# A minibinder against the curli assembly protein CsgC

We start with a 94-residue minibinder that lies against the strands of its target, the curli assembly protein CsgC from Paracoccaceae. Every structure and binding effect here is computed, with nothing measured.

Target sequence: MPSCAKLGTGVLAGLIAGTVACADDSPVSTIELTRLDGALRIEGFVSGGTGEATARLEIQHSGSGGNMTTRQARTLMLQQGARFSVASTQINFDTTSTLAVDLVVEAADGIVAHSQTRITREAD

Starting design: EEEEEEEEEEDYEMEFLYPEVANGKVYTGKVDFSPEAKAILRRALKLLLKGKDAKIKIKSGKNGEIKIKITMPDDDDEEYELEFKFKAKRKKKQ

Modelled complex:
Amino acid sequence: MPSCAKLGTGVLAGLIAGTVACADDSPVSTIELTRLDGALRIEGFVSGGTGEATARLEIQHSGSGGNMTTRQARTLMLQQGARFSVASTQINFDTTSTLAVDLVVEAADGIVAHSQTRITREAD
Amino acid sequence: EEEEEEEEEEDYEMEFLYPEVANGKVYTGKVDFSPEAKAILRRALKLLLKGKDAKIKIKSGKNGEIKIKITMPDDDDEEYELEFKFKAKRKKKQ
């Protein structure tokens, strides 16, 4: 009778604790656009998830000062409850500007989060 | 410019794309707003263009959920804060 108690107790306790701990969370990618005096701040963040991932932030901006493309990447060790900054960029943004922002988070098994926004001018 | 300039109507369009992530693949769709929400978004875009304090946050994750949070000032030094939530399901490409 001792063998059944060992197997049942160990497996059950581990399963219960593991199930609760494993019930959550894909990573979340966030793009923040904040208007500042004279500039637009563009920030990328990744929060949640676990394990290694690479976050890539691409910004395409066209405006009175010309065209700009930036690409920034960070390898992160994601943790539940943690938020990581990928990049923070400020651009001149005015009535002549267009903007595309793309944030991709990729882990070993592929893309796990993606945020994208665009501000475009319609042809008249 | 010799003539009084009318303020040009805003021809700007702001798009939010939310990927549905499945099996390491991304399927994207354009967020579609109601007319009332479009009006609010246009106001927020004008504030971004005019240099007023405004903030737009776009959050998305693996499960096809996207949140768009807009914070903008009101005439009385108060702030409006609006949040839109969408969830996409996996579809064939259009």

The binder sits by pairing strands, backbone to backbone. Its first strand, through Glu13, Glu15 and Leu17, runs along the target from Thr120 to Gln116. Its third strand, through Ala54, Ile56, Ile58 and Ser60, follows the target from Arg35 to Ser29. Side chains fill in around these pairings: the binder's Met14 and Leu45 meet target Ile119, while its Phe16 and Ile58 meet target Thr117. This design is our first running best, and each mutant is made from, and compared with, the running best of the moment.

1. Assuming the binder acquires M14D, the complex is predicted to be less stable. Met14, in the first strand, rests against target Ile119, and with aspartate there the binder cannot be placed with confidence. The likely trouble is that a short, charged side chain pays to shed its water and gets little back from a hydrocarbon neighbour.

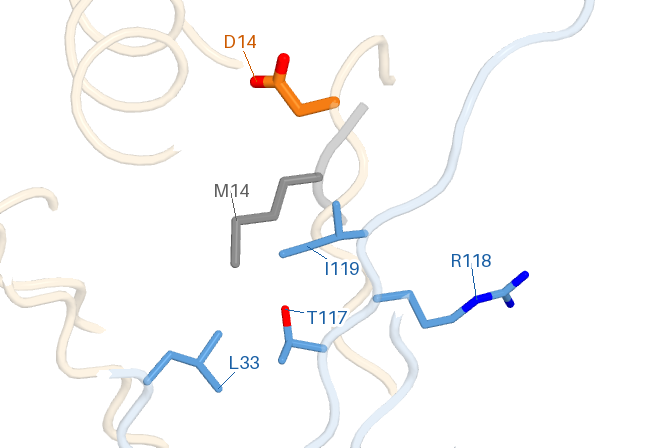
M14D, with the old side chain in gray, the new one in orange, and target Leu33, Thr117, Arg118 and Ile119 in blue. Throughout, dashed lines are the polar contacts of just the one model drawn; some don't hold up in repeat predictions, and the text doesn't count them.

2. The computed consequence of D11P+Y12H+I56K is weakened binding. Beforehand, the binder's Asp11 pairs with the backbone of target Glu122, its Tyr12 lies against target Thr95, Ile119 and Arg121, and its Ile56 pairs with target Leu33. The mutant has no reliable pose. Proline removes a backbone hydrogen-bond donor, histidine shrinks the ring and lysine charges a nonpolar position, so any of them could be responsible.

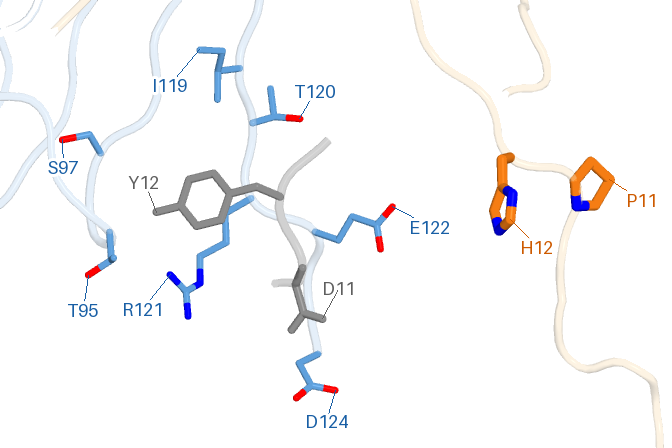
D11P and Y12H, near target Thr95, Ile119, Arg121 and Glu122.

3. Against the running best, the D11E mutant ties on predicted affinity. Asp11, at the end of the first helix, has a backbone hydrogen bond to target Glu122, whereas Glu11 only grazes target Arg121 and Ala123. This end of the interface seems to tolerate some loosening. A tie is not carried forward, so we keep aspartate.

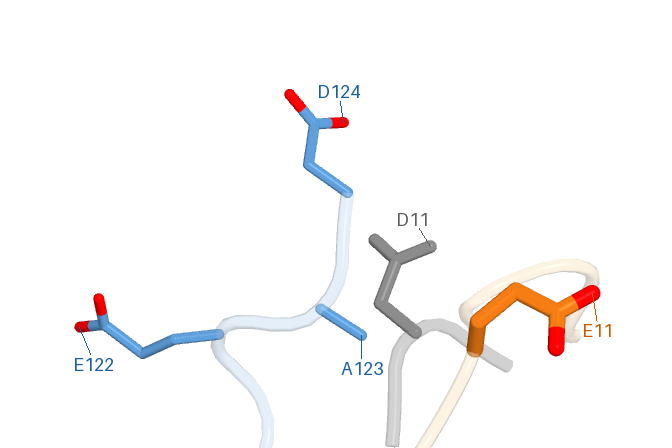
D11E, beside target Glu122, Ala123 and Asp124.

4. Per the model, E8Q+L45H+K62R probably lowers affinity for the target. In the binder, Glu8 has no steady partner, Leu45 reaches from the second helix to target Ile119, and the loop residue Lys62 touches target Ser26. After the change, the binder's placement is uncertain. We might suspect the polar histidine next to an isoleucine, but this mutant does not isolate it.

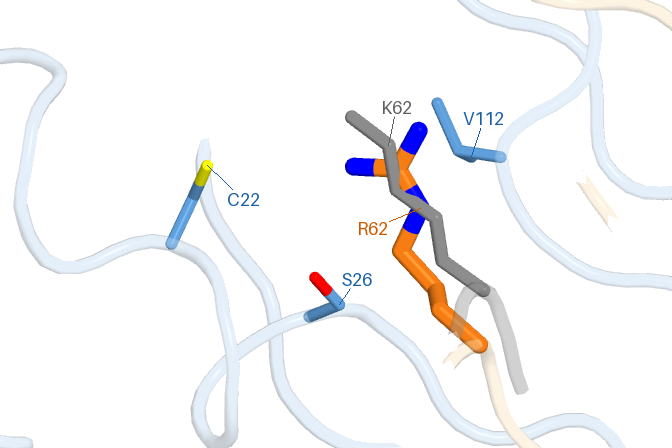
K62R, with target Cys22, Ser26 and Val112.

5. Should the binder carry D11T+K55R+S60Q, its affinity is expected to fall. Its Asp11 contacts target Glu122, and its Lys55 leans on target Thr34. Its Ser60, at the end of the third strand, hydrogen-bonds with target Ser29, His114 and Ser115, tying both target segments together. No dependable pose emerges for the mutant. Glutamine may be too long for that junction, though the other substitutions could contribute.

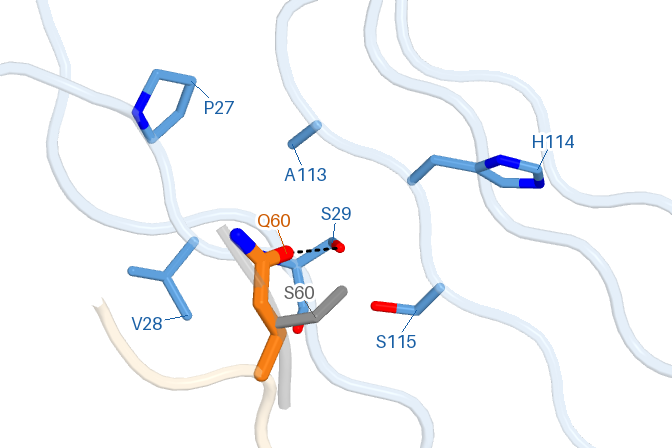
S60Q, among target Val28, Ser29, His114 and Ser115.

6. Assuming the binder acquires K59L, the modelled complex is about as stable as before. Lys59, in the third strand, lies across target Val28 and Thr30. Leucine keeps only the threonine contact, and nearby the binder's Lys57 loses its salt bridge to target Glu32. Making this position nonpolar brings no apparent net benefit.

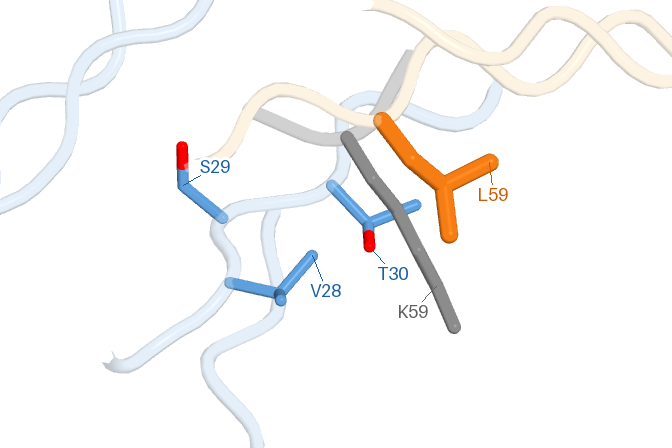
K59L, opposite target Val28, Ser29 and Thr30.

7. The predicted consequence of E15D is preserved binding. Glu15, in the first strand, uses its backbone to hydrogen-bond with target Thr117 and Arg118, and Asp15 does the same. Since these bonds belong to the main chain, it makes sense that a shorter side chain of the same charge can keep them.

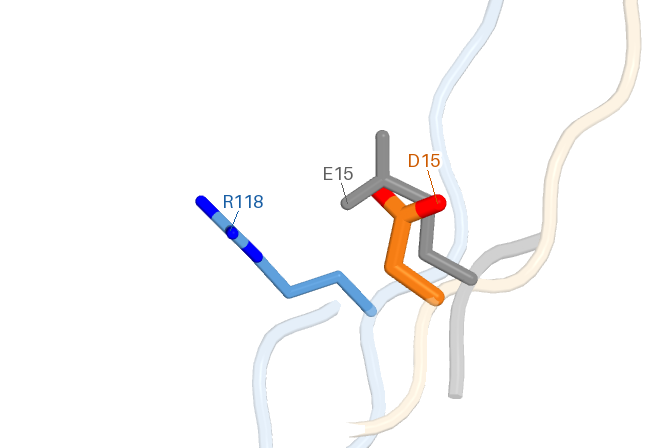
E15D, next to target Arg118.

8. Against the running best, the D11R mutant comes out level on computed affinity. Arginine keeps the backbone bond to target Glu122 and adds a salt bridge to target Asp124, while the binder's Lys55 gains one to target Glu32. Why no improvement? Perhaps because ion pairs on a surface compete with water and often return little.

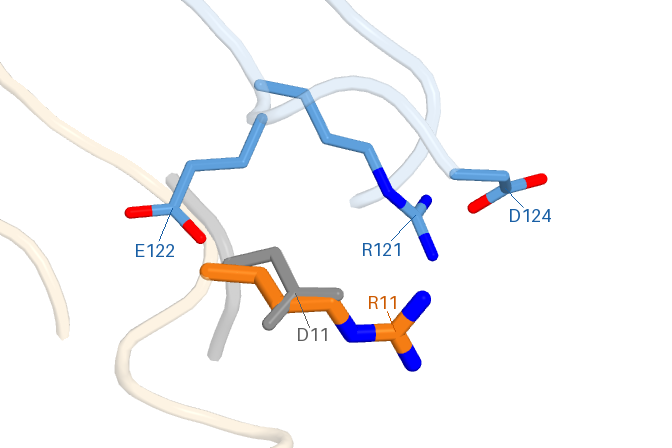
D11R, with target Arg121, Glu122 and Asp124.

9. Per the model, F16Y probably lowers affinity. Phe16, in the first strand, sits against target Thr117, and the tyrosine version finds no trustworthy pose. The only difference is a hydroxyl at the tip of the ring, so we can infer that the site lacks either the room or a hydrogen-bond partner for it.

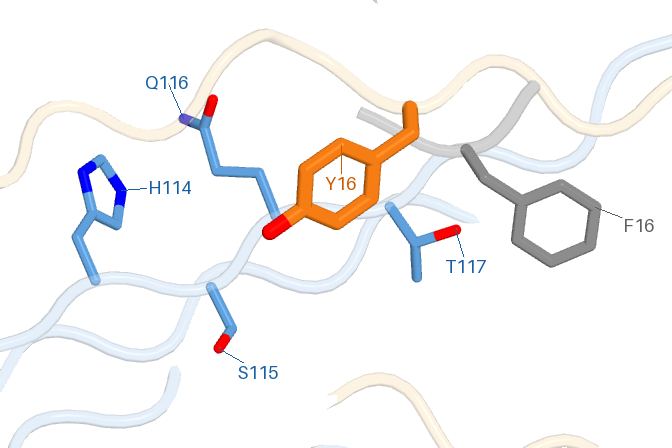
F16Y, alongside target His114, Ser115, Gln116 and Thr117.

10. Should the binder carry K62E, its predicted affinity holds steady. Lys62, in the loop after the third strand, rests on target Ser26, while glutamate merely brushes that serine and target Pro27 and Val112. Reversing the charge changes so little that this side chain probably contributes little. We still have the starting design as our running best.

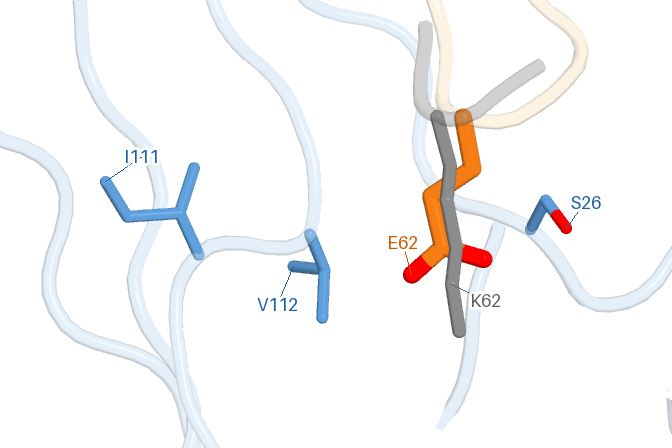
K62E, near target Ser26, Ile111 and Val112.

11. Assuming the binder acquires P19F, the complex is predicted to be far more stable. Pro19, in the first strand, touches target His114, whereas phenylalanine spreads over target Ile111, Ala113 and His114. Elsewhere, the binder's Ser60 now bonds to target Ser115 through its backbone, and its Val26 lets go of target Ile111. The ring plausibly buries more surface, and replacing proline also restores a backbone NH, which suits a strand. P19F is carried forward in the new running best.

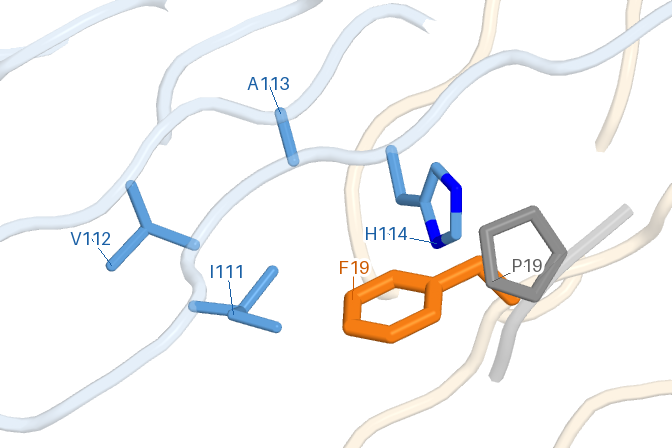
P19F, with target Ile111, Val112, Ala113 and His114.

12. The modelled consequence of A54E+S60H+K62S is weakened binding. The pose shifts, and the third strand slips by two residues. In the binder, Ile56 takes over the pairing with target Arg35, leaving Glu54 without a steady partner; position 60 moves from target Ser29 to Ile31; and Ser62 now pairs with target Ser29. The binder's Met14 and Glu15 also lose contacts with target Thr117. The new pairing appears a poorer fit, but we cannot assign the slip to one substitution.

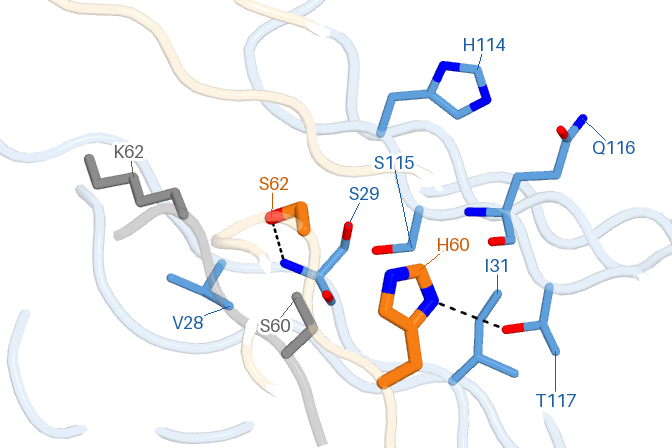
S60H and K62S, among target Ser29, Ile31, His114, Ser115 and Thr117.

13. Against the running best, the D11K mutant wins on predicted affinity. Asp11 holds its negative charge close to target Glu122. Lysine removes that repulsion while keeping the backbone bond, and the binder's Leu49 picks up a contact with target Asp94. Charge relief may help, but it is an incomplete explanation, since arginine here only ties, albeit in a design without Phe19. The running best now carries D11K+P19F.

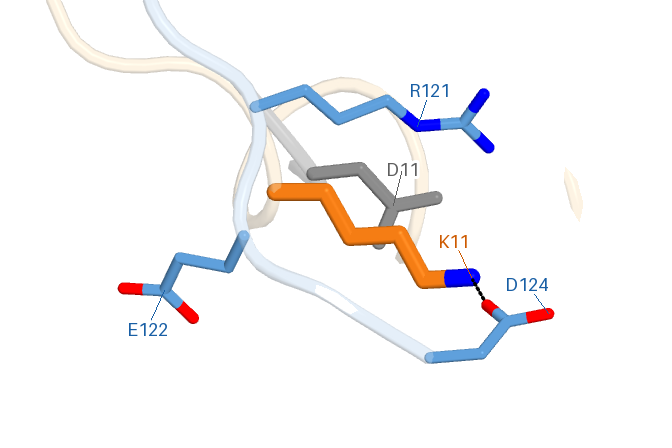
D11K, beside target Arg121, Glu122 and Asp124.

14. Per the model, L48Q probably lowers affinity by a large margin. Leu48, in the second helix, lies against target Arg35 and hydrogen-bonds to it through its own backbone. With glutamine, no convincing pose remains. Glutamine could offer the same backbone bond, so the loss more likely comes from putting a polar amide near target Leu33, Leu40 and Phe93, or from unsettling the binder's own packing.

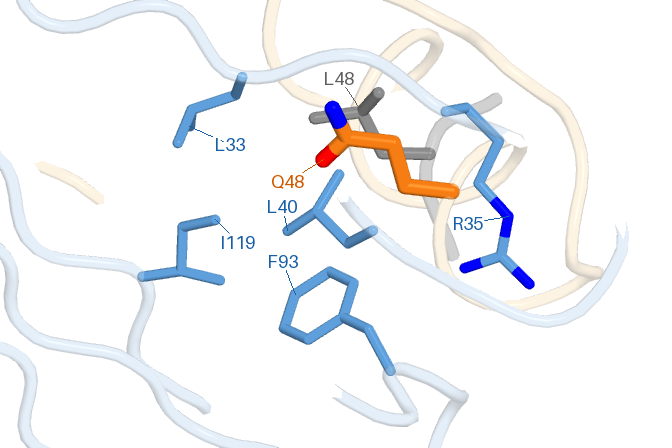
L48Q, with target Leu33, Arg35, Leu40, Phe93 and Ile119.

15. Should the binder carry E8R+K57G+S60Y, its computed affinity falls sharply. Position 8, previously without a steady partner, just skims target Thr95. Gly57 gives up the lysine's packing and salt bridge with target Glu32. Tyr60 stays paired with target Ser29 but trades the serine's bonds to target His114 and Ser115 for others to Gln116 and Thr117, and the binder's Met14 and Phe19 each lose some packing. A flexible glycine in mid-strand and a bulky ring at the junction are both plausible causes.

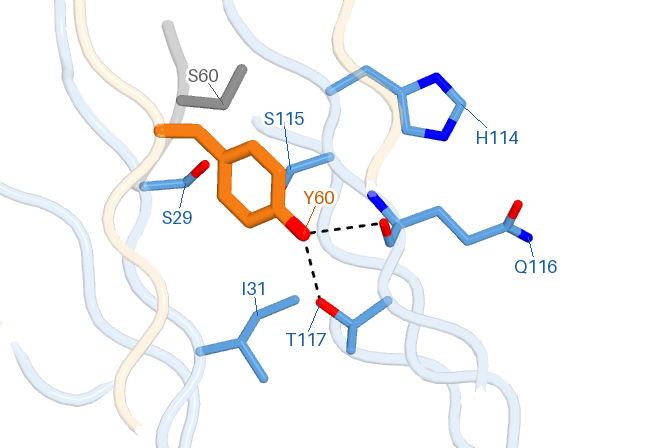
S60Y, among target Ser29, Ile31, Ser115, Gln116 and Thr117.

16. Assuming the binder acquires F19M, the modelled complex is less stable. In the running best, Phe19 covers target Ile111 and His114. Methionine reaches both, and target Ala113 too, so the contacts alone do not explain the result. A flat, rigid ring may suit this patch better than a flexible chain does.

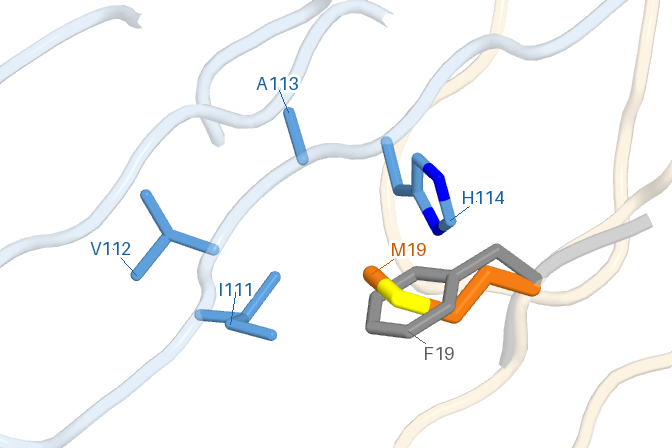
F19M, with target Ile111, Val112, Ala113 and His114.

17. The predicted consequence of L17F+V26S+D53P is strengthened binding. Phe17 keeps the leucine's backbone pairing and packing with target Gln116 and extends to target Arg118, which also gains a salbridge partner in the binder's Glu15. Before and after, binder position 26 has no steady target contact, and loop position 53 hardly reaches target Arg35. The binder's Leu48 and Leu49 lose their packing against target Arg35 and Asp94, respectively. An aromatic ring against arginine is an attractive explanation, but proline might also stiffen the loop, and we cannot separate the effects. All three substitutions join the running best.

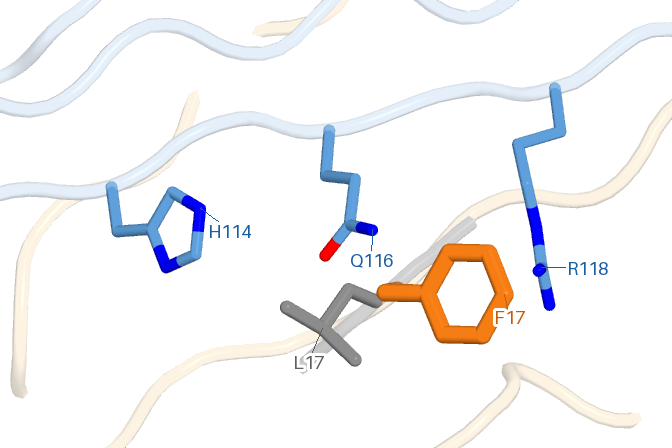
L17F, alongside target His114, Gln116 and Arg118.

18. Against the running best, the V21I+K55F+K57R mutant ties on modelled affinity. Binder position 21 stays at the fringe of target Ile111. Phe55 keeps the contact with target Thr34 and swaps a salt bridge to target Glu32 for packing. Arg57 retains its own bridge to that glutamate and reaches target Thr30, but also approaches the positive charge of target Arg83. Small gains and losses may cancel, and the running best stays.

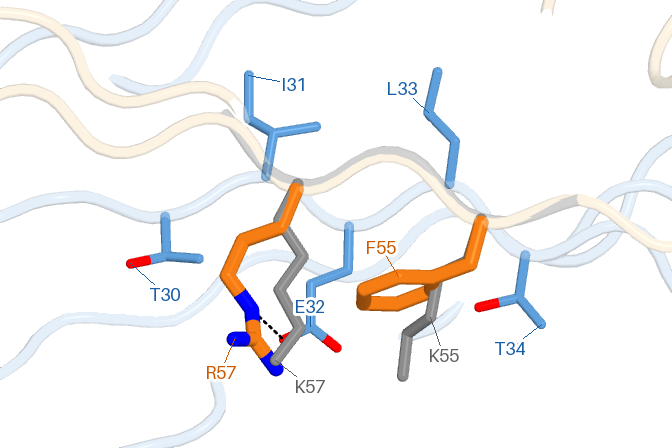
K55F and K57R, opposite target Thr30, Glu32 and Thr34.

19. Per the model, K55F alone probably does not alter affinity. Again the ring lies over target Glu32 and Thr34 in place of the lysine and its salt bridge, and the binder's Lys57 gains a contact with target Thr30. Packing and charge pairing seem roughly interchangeable at this position, and we keep the lysine.

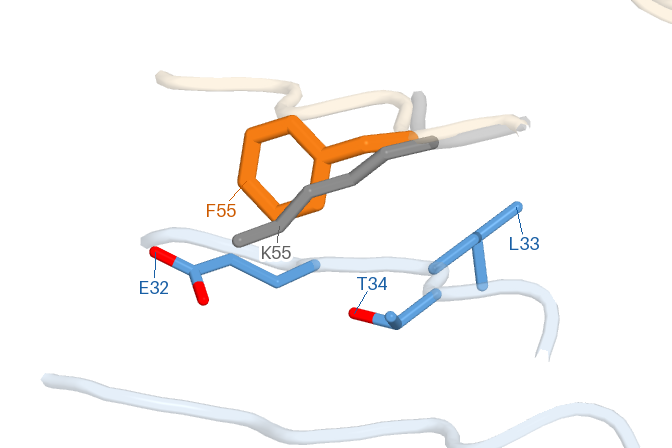
K55F, opposite target Glu32, Leu33 and Thr34.

The overall best is therefore mutant 17, which carries D11K+L17F+P19F+V26S+D53P. It is predicted to bind far better than the starting design, and its interface is modelled with confidence.

Final design: EEEEEEEEEEKYEMEFFYFEVANGKSYTGKVDFSPEAKAILRRALKLLLKGKPAKIKIKSGKNGEIKIKITMPDDDDEEYELEFKFKAKRKKKQ

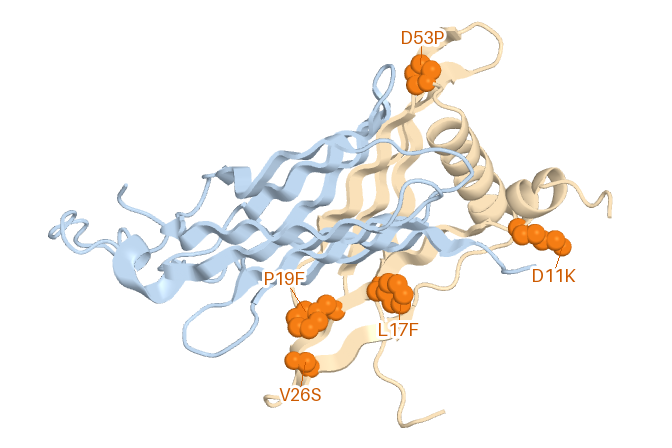
The whole final complex, with the target in pale blue, the binder in pale orange and the side chains that differ from the start as orange spheres.

So what does this target want? The predictions favor a binder that pairs with both target segments, Ser29 to Arg35 and Gln116 to Glu122, and keeps its strands in register. They favor nonpolar side chains at binder positions 14, 16 and 48, and the best design also retains Leu45 and Ile58 against target Ile119 and Ile31. The clearest gain comes from phenylalanine at position 19, over target Ile111 and His114. Lysine is favored at position 11, beside target Glu122. A ring at position 17 and a small serine at position 60 also look suitable, although those positions only ever change along with others.

The predictions argue against adding charged or polar groups at binder positions 14, 16 and 48. Less certainly, they argue against histidine at 45, glycine at 57 and bulk at 60. Positions 15, 55, 59 and 62 accept the single substitutions tried, and an extra salt bridge is by itself no assurance of better predicted binding.